# A nanobody against a RimI-like acetylase

The target was a RimI-like enzyme from Actinomycetes, annotated as a ribosomal protein S18 acetylase. The site was a face of β-strands and adjoining loops, mixing nonpolar and charged side chains.

Target sequence: MELQYVLDGETEFMLLEPGERESDLEPLKVRLAACVEGRDLSYLVVALDGPAAVGYVEVSVLPYARARRTGHVVAGVRAGYGGRGLGEALMREAVREAQARGMRRLELTVMEHNRRALALYLKCGFQVEGLRRAALEVQGHRIDQYYMGLLLD

Starting nanobody: QVQLVESGGGLVQAGGSLRLSCAASGRTEFLIVSGWFRQAPGKEREIVGAINLVIDITYYADSVRGRVTISRDYAQNTVYLQMNSLKPEDTAVYYCAAQYGPGGYLNVDEDKFKYWGQGTQVTVSS

A model of the two together, with the target as the first chain:
Amino acid sequence: MELQYVLDGETEFMLLEPGERESDLEPLKVRLAACVEGRDLSYLVVALDGPAAVGYVEVSVLPYARARRTGHVVAGVRAGYGGRGLGEALMREAVREAQARGMRRLELTVMEHNRRALALYLKCGFQVEGLRRAALEVQGHRIDQYYMGLLLD
Amino acid sequence: QVQLVESGGGLVQAGGSLRLSCAASGRTEFLIVSGWFRQAPGKEREIVGAINLVIDITYYADSVRGRVTISRDYAQNTVYLQMNSLKPEDTAVYYCAAQYGPGGYLNVDEDKFKYWGQGTQVTVSS
């Protein structure tokens, strides 16, 4: 890694299930960090719980001049860390980094039935731009995907 | 700035089991994918399997599917390859490898793996 951007400090995340009180939950403390792989235009934002990576957003950028301002997003959050605002924090940091880099667009695909991810992306300002019918086959079932985009100023 | 060290190789009889370990040290916080590769004498290096360390999805090559399992110890930055029902054709040098970005959810192309261990010999006698 030749260039690295690290957000200092810990971010506390606390989510309440219906009927729970804030005082009943242990705070989730994670640190967000960003890195660039070599001299690539692509970057990675990672959420760390101590030494462990518990979430990420990867933004991949093609090196072509006509495509260098568009990033393809992949995100993942570790089981047990979902529903705590971590995915939103990771995505918002990835979007902020894209804006700082002068990117004009982020795009992604999401399986049609992945309601949590879809809700997250909509909350972060992504819009559905199409339905890719039968885009994947998983265990003999054909699965549709949404194609979503976020335009950046 | 990442070192990977394999251990657990050796001689085992056909039908036996062996567990390989890969300990990672250094700047490990950005490692998202870990994988195992092997190279038999006179053959190209090939993937055995891989794991996304964040979401725990796995891939196994067809030649070993059903006989190997990748697991990890979150606290010790260690990834394991459990191999069962070993055959003489499993004889190879086994390499641990890692990559920062997953290249999607789990990219298993060899050129995506930037960090490599020294390799450990597994010999399966008939």
């Amino acid at each position: 890694m030749e260039l690295q951007y690290v957000l200092d400090g810990e971010t506390e995340f606390m989510l309440l299930e219906p009927g729970e009180r804030e005082s009943d939950l242990e705070p989730l403390k994670v640190r967000l960090a960003a890195c660039v792989e070599g001299r690539d235009l692509s970057y990675l934002v990672v959420a760390l719980d101590g030494p462990a990576a518990v979430g990420y957003v990867e933004v991949s950028v093609l090196p072509y001049a006509r495509a260098r301002r568009t990033g393809h997003v992949v995100a993942g959050v570790r089981a047990g860390y979902g529903g705590r605002g971590l995915g939103e924090a990771l995505m918002r940091e990835a979007v902020r980094e894209a804006q700082a880099r002068g990117m004009r667009r982020l795009e992604l695909t999401v399986m049609e039935h992945n309601r949590r991810a879809l809700a997250l992306y909509l909350k972060c300002g992504f819009q559905v731009e199409g339905l890719r019918r039968a885009a994947l086959e998983v265990q003999g079932h054909r699965i549709d995907q949404y194609y979503m985009g976020l335009l950046l100023d | 700035q990442v070192q990977l060290v394999e251990s657990g190789g050796g001689l085992v009889q056909a039908g036996g089991s062996l567990r390989l370990s890969c300990a990672a040290s250094g700047r490990t916080e950005f490692l998202i994918v870990s994988g195992w590769f092997r190279q038999a004498p006179g053959k190209e290096r090939e993937i055995v399997g891989a794991i996304n360390l964040v979401i725990d999805i796995t891939y196994y090559a067809d030649s070993v599917r059903g006989r190997v399992t990748i697991s990890r110890d979150y606290a010790q930055n260690t990834v394991y390859l459990q191999m069962n029902s070993l055959k003489p054709e499993d004889t190879a040098v086994y390499y641990c490898a890692a990559q920062y970005g997953p290249g999607g959810y789990l990219n298993v192309d060899e050129d995506k793996f930037k960090y490599w261990g020294q390799g450990t010999q597994v010999t399966v006698s008939s």

All structures and outcomes here were computed, and no binding was measured. Numbering runs sequentially along each chain, without an antibody scheme. Each mutant was made from the template, the best design up to that point, and swapped residues are always the binder's.

## The loops over the central strands

Gly103Phe/Tyr105Glu altered CDR3, where Gly103 hydrogen-bonded through its backbone to target Glu58 and Tyr105 lay against target Val74. Versus the template, it was predicted to bind far worse. No reliable pose emerged, perhaps because the ring crowded the turn or the new acid sat poorly near target Glu58.

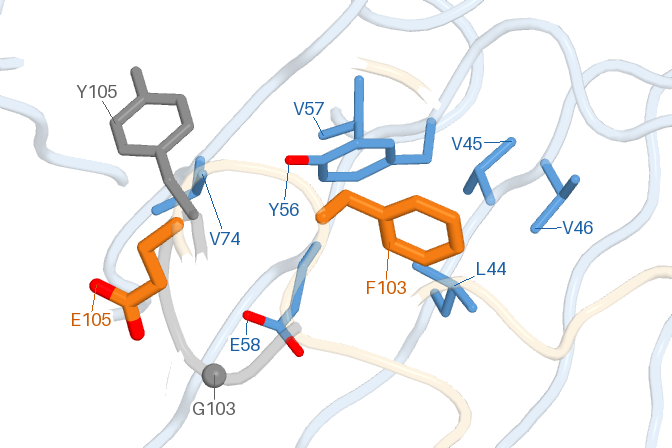
Gly103Phe/Tyr105Glu overlaid on the template's pose near target Glu58 and Val74, with old side chains gray, new ones orange and target residues blue. The close-ups each come from a single predicted structure, whose polar contacts are dashed; the text counts only contacts that most of the models share.

In Phe30Ile/Asp56Glu/Gly101Pro, Phe30 had covered target Ala33, Ala34, Cys35 and Val46, Asp56 had formed a salt bridge with target Arg78, and Gly101 had grazed target Glu58. The mutant's predicted grip was far looser, and its position uncertain. Isoleucine may have covered that nonpolar patch less well than a flat ring.

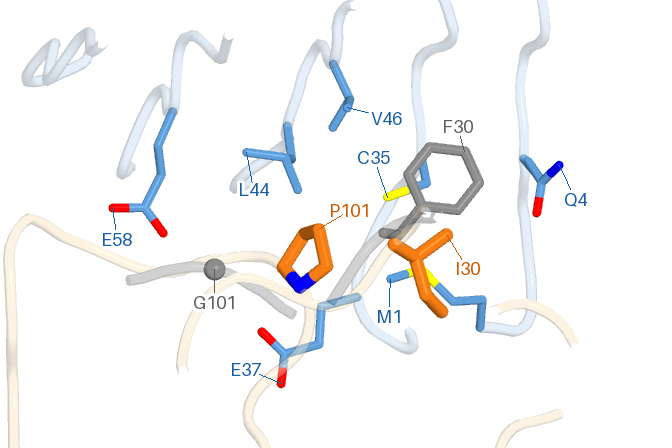
Phe30Ile and Gly101Pro overlaid on the template's pose near target Cys35, Val46 and Glu58.

Asp56Ala/Tyr100Ile/Gly104Leu replaced the partner of target Arg78, a tyrosine brushing target Leu44, and a glycine whose backbone bonded to target Glu58. This was a much weaker predicted hit, with no dependable placement. Alanine cannot form a salt bridge, a plausible cost, though no swap was tested alone.

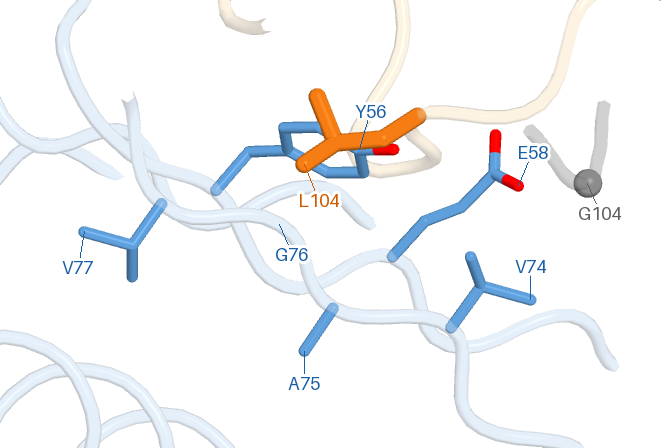
Gly104Leu overlaid on the template's pose near target Tyr56, Glu58 and Val74.

Phe30Lys/Val54Phe/Asp56Glu changed the CDR1 ring, the same aspartate, and Val54, which rested on target residues 53–56 and made a backbone hydrogen bond to target Arg78. The change badly hurt predicted binding and left the pose unresolved. A charge on the nonpolar patch and extra bulk at 54 were both likely liabilities.

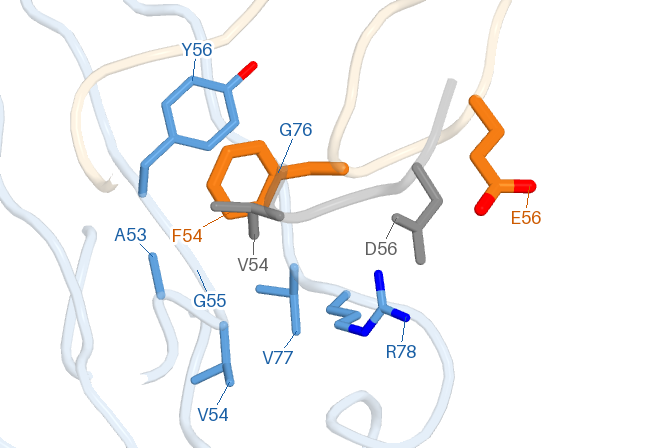
Val54Phe and Asp56Glu near target Tyr56 and Arg78.

Val54Gln/Ile55Met took that valine together with Ile55, which lay on target Gly76 and Val77. Following these swaps, the binder was expected to hold far less tightly. It could not be placed with confidence; two flexible chains may have fitted less snugly than the branched originals.

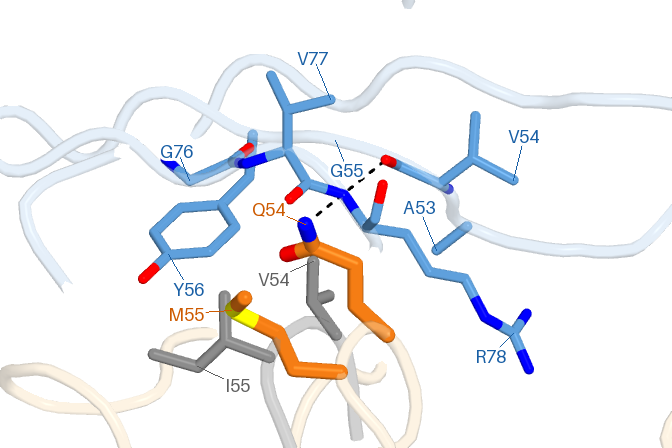
Val54Gln and Ile55Met near target Tyr56, Gly76 and Val77.

## CDR1 and CDR3 across the sheet

Glu29Ser/Tyr100His/Pro102Ala replaced residues touching target Leu48, Leu44 (lightly), and Tyr56 and Glu58, respectively. Against the template, modelled binding was far worse, without a trustworthy pose. Losing proline could have loosened CDR3.

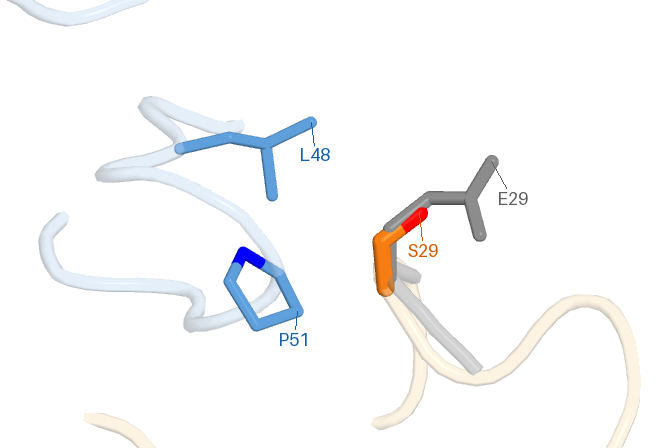
Glu29Ser overlaid on the template's pose near target Leu48 and Pro51.

Arg27Tyr/Phe30Tyr/Tyr100Trp involved an arginine with no steady contact, the ring over target Cys35 and Val46, and the tyrosine at the edge of target Leu44. The computed grip was much looser, and no clear arrangement formed. A hydroxyl at 30 may have been awkward to bury, or tryptophan too large.

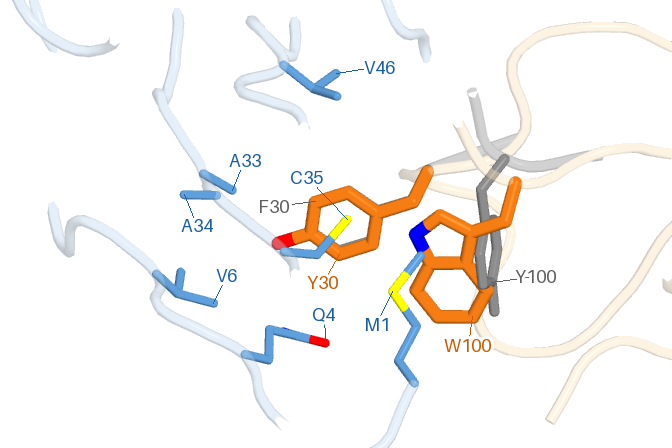
Phe30Tyr and Tyr100Trp overlaid on the template's pose near target Met1, Cys35 and Val46.

Asn52Ala/Pro102Ala/Tyr105Phe changed an asparagine hydrogen-bonded to target Tyr56, the proline against that same ring, and the tyrosine on target Val74. The result was a far weaker predicted hit with an uncertain pose. Disturbing two partners of target Tyr56 at once may have been responsible.

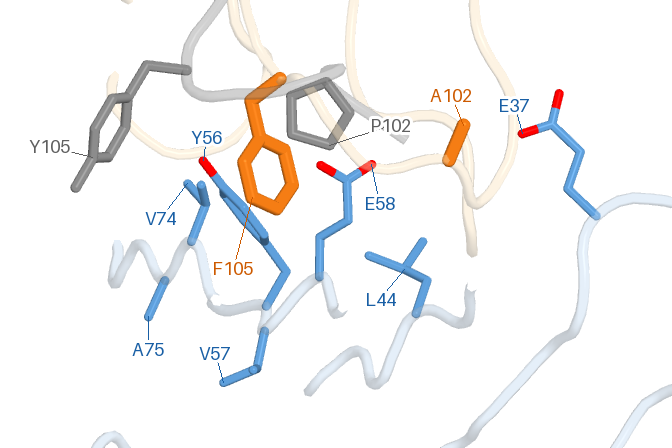
Tyr105Phe and Pro102Ala overlaid on the template's pose near target Tyr56, Glu58 and Val74.

Glu29Lys/Tyr100Arg/Pro102Asp put charges at the positions beside target Leu48, Leu44 and Glu58, reversing the one at 29. The change was sharply detrimental to predicted binding. No credible complex appeared, and repulsion between the new Asp102 and target Glu58 was one candidate cause.

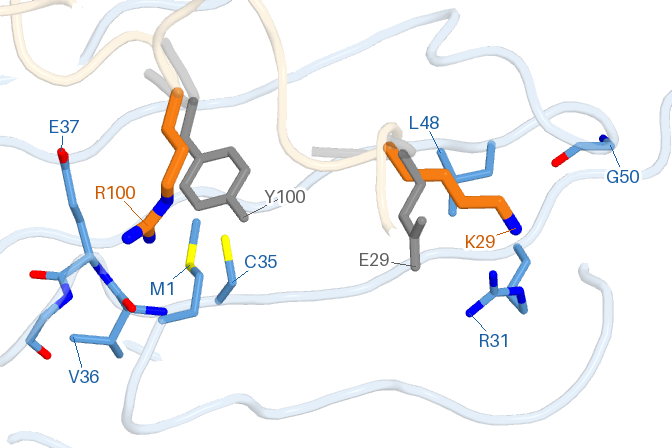
Glu29Lys and Tyr100Arg overlaid on the template's pose near target Arg31, Glu37 and Leu48.

Tyr100Val/Gly103Pro shortened the side chain skimming target Leu44 and replaced a glycine bonded to target Glu58. After this, the binder was expected to attach far less tightly, and its pose was undetermined. Proline lacks a backbone NH and restricts the turn, which probably worked against that bond.

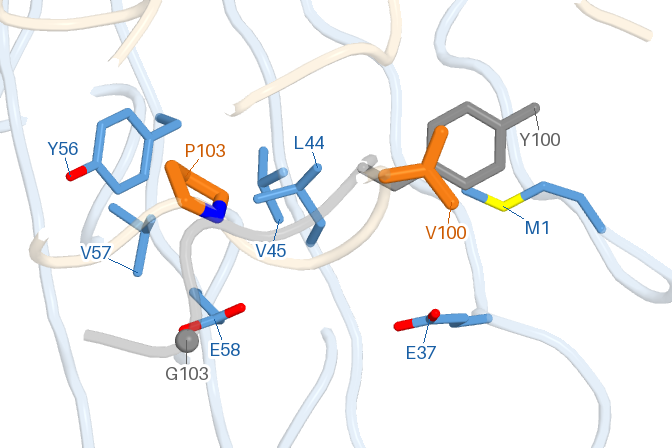
Gly103Pro and Tyr100Val overlaid on the template's pose near target Leu44 and Glu58.

Phe30Met/Ile32Leu/Asn52Tyr changed the ring on the nonpolar patch, an isoleucine against target Leu44 and Tyr56, and the asparagine bonded to target Tyr56. Versus the template, predicted binding was far worse. The pose was unreliable, suggesting that shape mattered here as well as hydrophobicity.

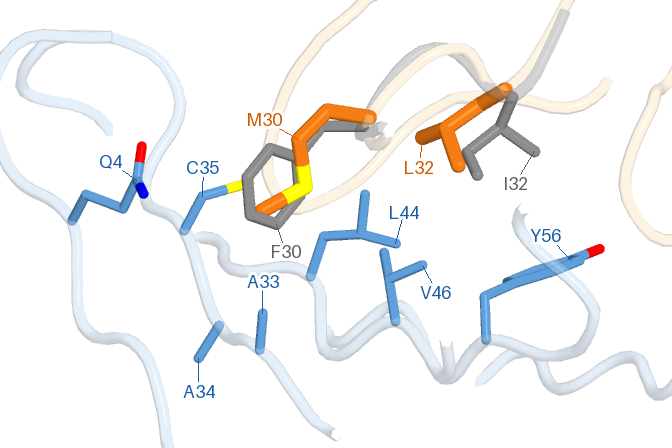
Phe30Met and Ile32Leu overlaid on the template's pose near target Leu44, Val46 and Tyr56.

Tyr100Val/Gly101Lys/Tyr105Pro replaced two residues in marginal contact with target Leu44 and Glu58, plus the tyrosine on target Val74. The predicted grip was tighter, and this mutant became the template. Val100 packed against target Leu3 and Glu37, Lys101 formed salt bridges with target Glu37 and Asp40, and Pro105 only brushed target Tyr56 and Val74.

The pose shifted, bringing binder Arg27, Glu29 and Phe30 onto target Tyr5, while binder Gly104 lost its bond to target Glu58 and Pro102 its packing there. A positive charge among the target's acids probably helped, although no swap was isolated. Tyr100Val had also been in the Gly103Pro mutant, so its accompanying swaps evidently mattered.

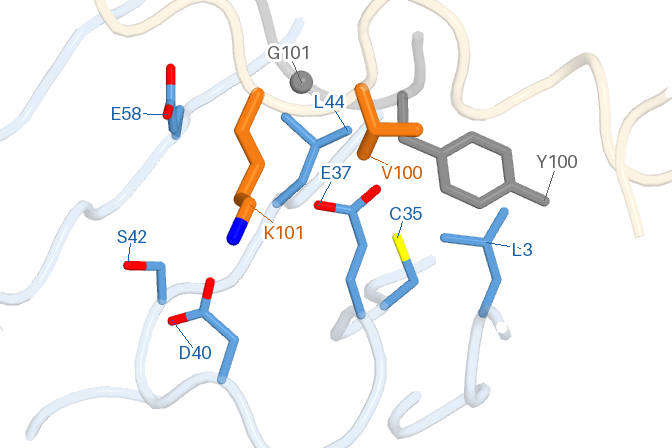
Tyr100Val and Gly101Lys near target Leu3, Glu37, Asp40 and Glu58.

## The Tyr56–Arg78 edge and neighboring contacts

Val54Ser/Val100Leu altered the valines lying on target residues 53–56 and on target Leu3 and Glu37. It was a far weaker predicted hit than the new template and had no settled pose. Serine offered less nonpolar surface, and leucine may have overfilled the space at 100.

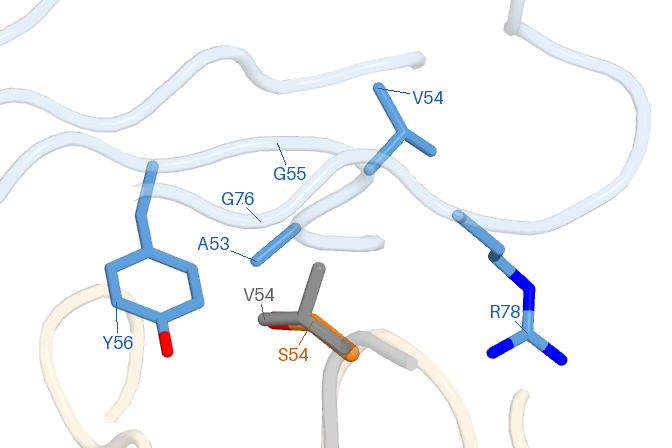
Val54Ser overlaid on the template's pose near target Ala53, Tyr56 and Arg78.

Asn52His/Ile55Leu/Pro102Leu replaced the hydrogen-bond partner of target Tyr56, the isoleucine on target Gly76, and a proline now only skimming target Tyr56 and Glu58. The change greatly harmed predicted binding, leaving placement in doubt. Like alanine and tyrosine before it, histidine may not have reproduced the asparagine's bond.

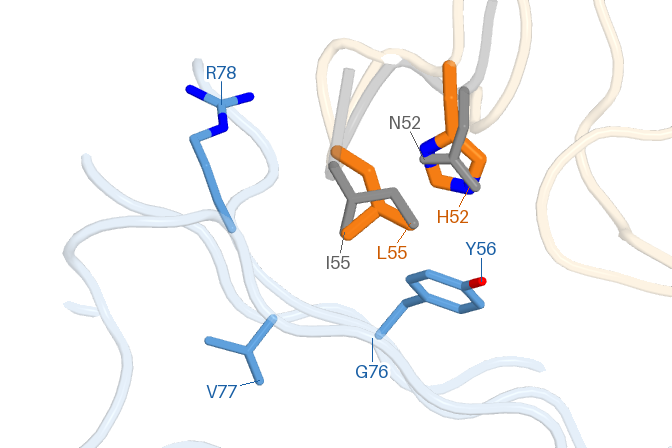
Ile55Leu and Asn52His near target Tyr56 and Gly76.

Phe30Arg/Leu53Val/Asp56Ser changed the ring, whose patch now included target Leu3, Tyr5 and Leu44, along with a leucine grazing target Arg78 and the aspartate paired with it. Following these swaps, much weaker binding was expected. No firm pose was found, plausibly because a charge entered a nonpolar patch while a salt bridge was removed.

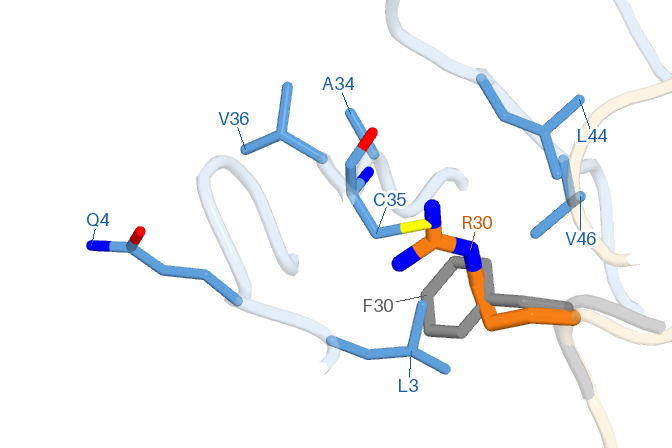
Phe30Arg overlaid on the template's pose near target Leu3, Cys35, Leu44 and Val46.

Ser34Ala/Ile55Gln replaced a serine without steady target contact and the isoleucine on target Gly76. Versus the template, it was predicted to bind better, and both swaps were carried forward. Gln55 stayed on target Gly76 and added a hydrogen bond to target Tyr56, while Ala34 made no steady contact.

Binder Val100 gained packing on target Leu44, though a few contacts lapsed, including the bond from binder Glu29 to target Tyr5. The amide, which the methionine and leucine tried at 55 lacked, was the likeliest benefit, but an internal effect of Ala34 remained possible.

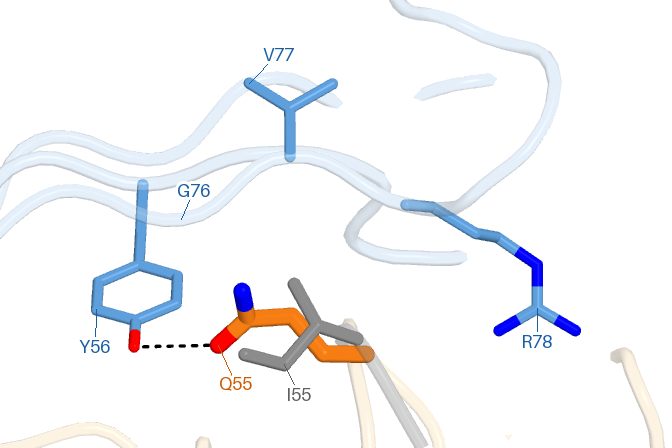
Ile55Gln near target Tyr56 and Gly76.

Thr28Ser/Leu53Met/Gly104Leu changed a threonine with no steady contact, a leucine just reaching target Ala53 and Arg78, and a glycine grazing target Tyr56, Glu58 and Val74. The modelled grip was tighter, and this became the template. Met53 made a backbone hydrogen bond to target Arg78, and binder Tyr74 gained packing on target Ala52. Ser28 made no steady contact, and Leu104 merely brushed target Val74.

Since the new bond used the backbone, a small resettling of CDR2 seemed likelier than a specific need for methionine. Gly104Leu had appeared in an earlier, poorly predicted mutant, but alongside Asp56Ala and while Gly104 still bonded to target Glu58.

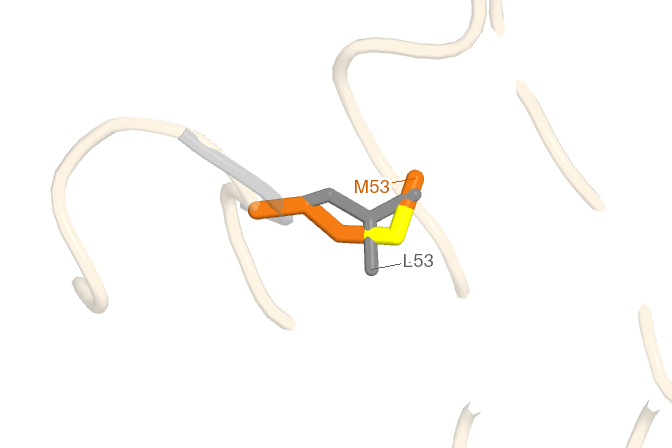
Leu53Met, with no target residue near enough to be drawn.

Phe30Tyr/Val54Phe/Lys114Arg altered the ring on the nonpolar patch, the valine beside target Tyr56 and Arg78, and a lysine lightly touching target Glu37. This was a far weaker predicted hit. Tyr30 retained target Tyr5, Ala33 and Leu44 but lost Leu3, Ala34, Cys35 and Val46. Phe54 lost target Val77 and Arg78, including the backbone bond, and Arg114 only grazed target Glu2 and Leu3.

A new salt bridge from binder Glu29 to target Arg31 did not compensate. The hydroxyl at 30 and the bulk at 54 probably unseated both loops, consistent with earlier mutants carrying those swaps.

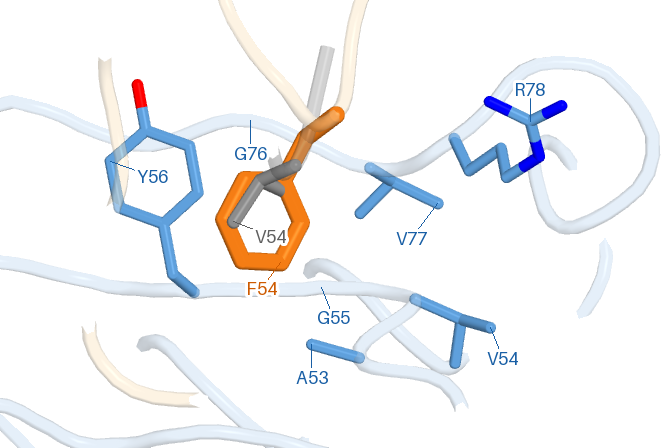
Val54Phe near target Tyr56, Val77 and Arg78.

## The assembled interface

The best design carried Thr28Ser/Ser34Ala/Leu53Met/Ile55Gln/Tyr100Val/Gly101Lys/Gly104Leu/Tyr105Pro. It was predicted to bind far better than the starting nanobody, with a confidently modelled interface.

Final nanobody: QVQLVESGGGLVQAGGSLRLSCAASGRSEFLIVAGWFRQAPGKEREIVGAINMVQDITYYADSVRGRVTISRDYAQNTVYLQMNSLKPEDTAVYYCAAQVKPGLPLNVDEDKFKYWGQGTQVTVSS

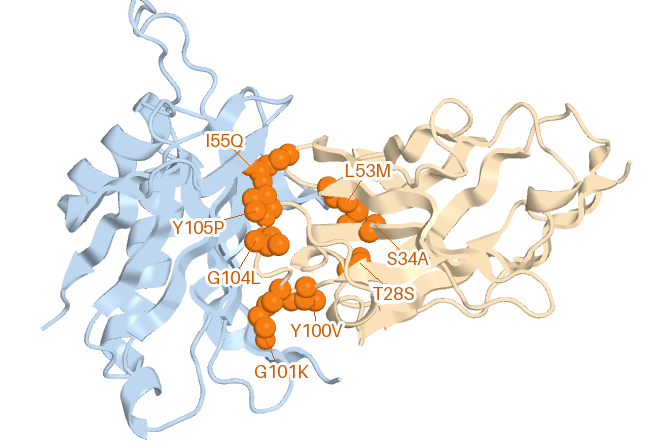
The whole final complex, with the target pale blue, the binder pale orange and side chains differing from the start as orange spheres.

The predictions favored three regions of contact. On the target's nonpolar patch, from Leu3 and Tyr5 across Cys35 to Leu44 and Val46, they favored an unsubstituted aromatic ring at binder 30, supported by Ile32 and Val100. Along target Tyr56 and Arg78, they favored amides at binder 52 and 55, a compact valine at 54, an aspartate at 56 and the framework's Tyr74. At target Glu37, Asp40 and Glu58, they favored lysine at binder 101 and glycine at 103 for its backbone bond, with binder Tyr115 also bonding to target Glu37.

The predictions argued against charge or a hydroxyl at binder 30, bulk or polarity at 54, added acids near target Glu58, and replacing Asn52, Asp56, Pro102 or Gly103. Because every mutant combined swaps, these preferences are inferences from groups of changes.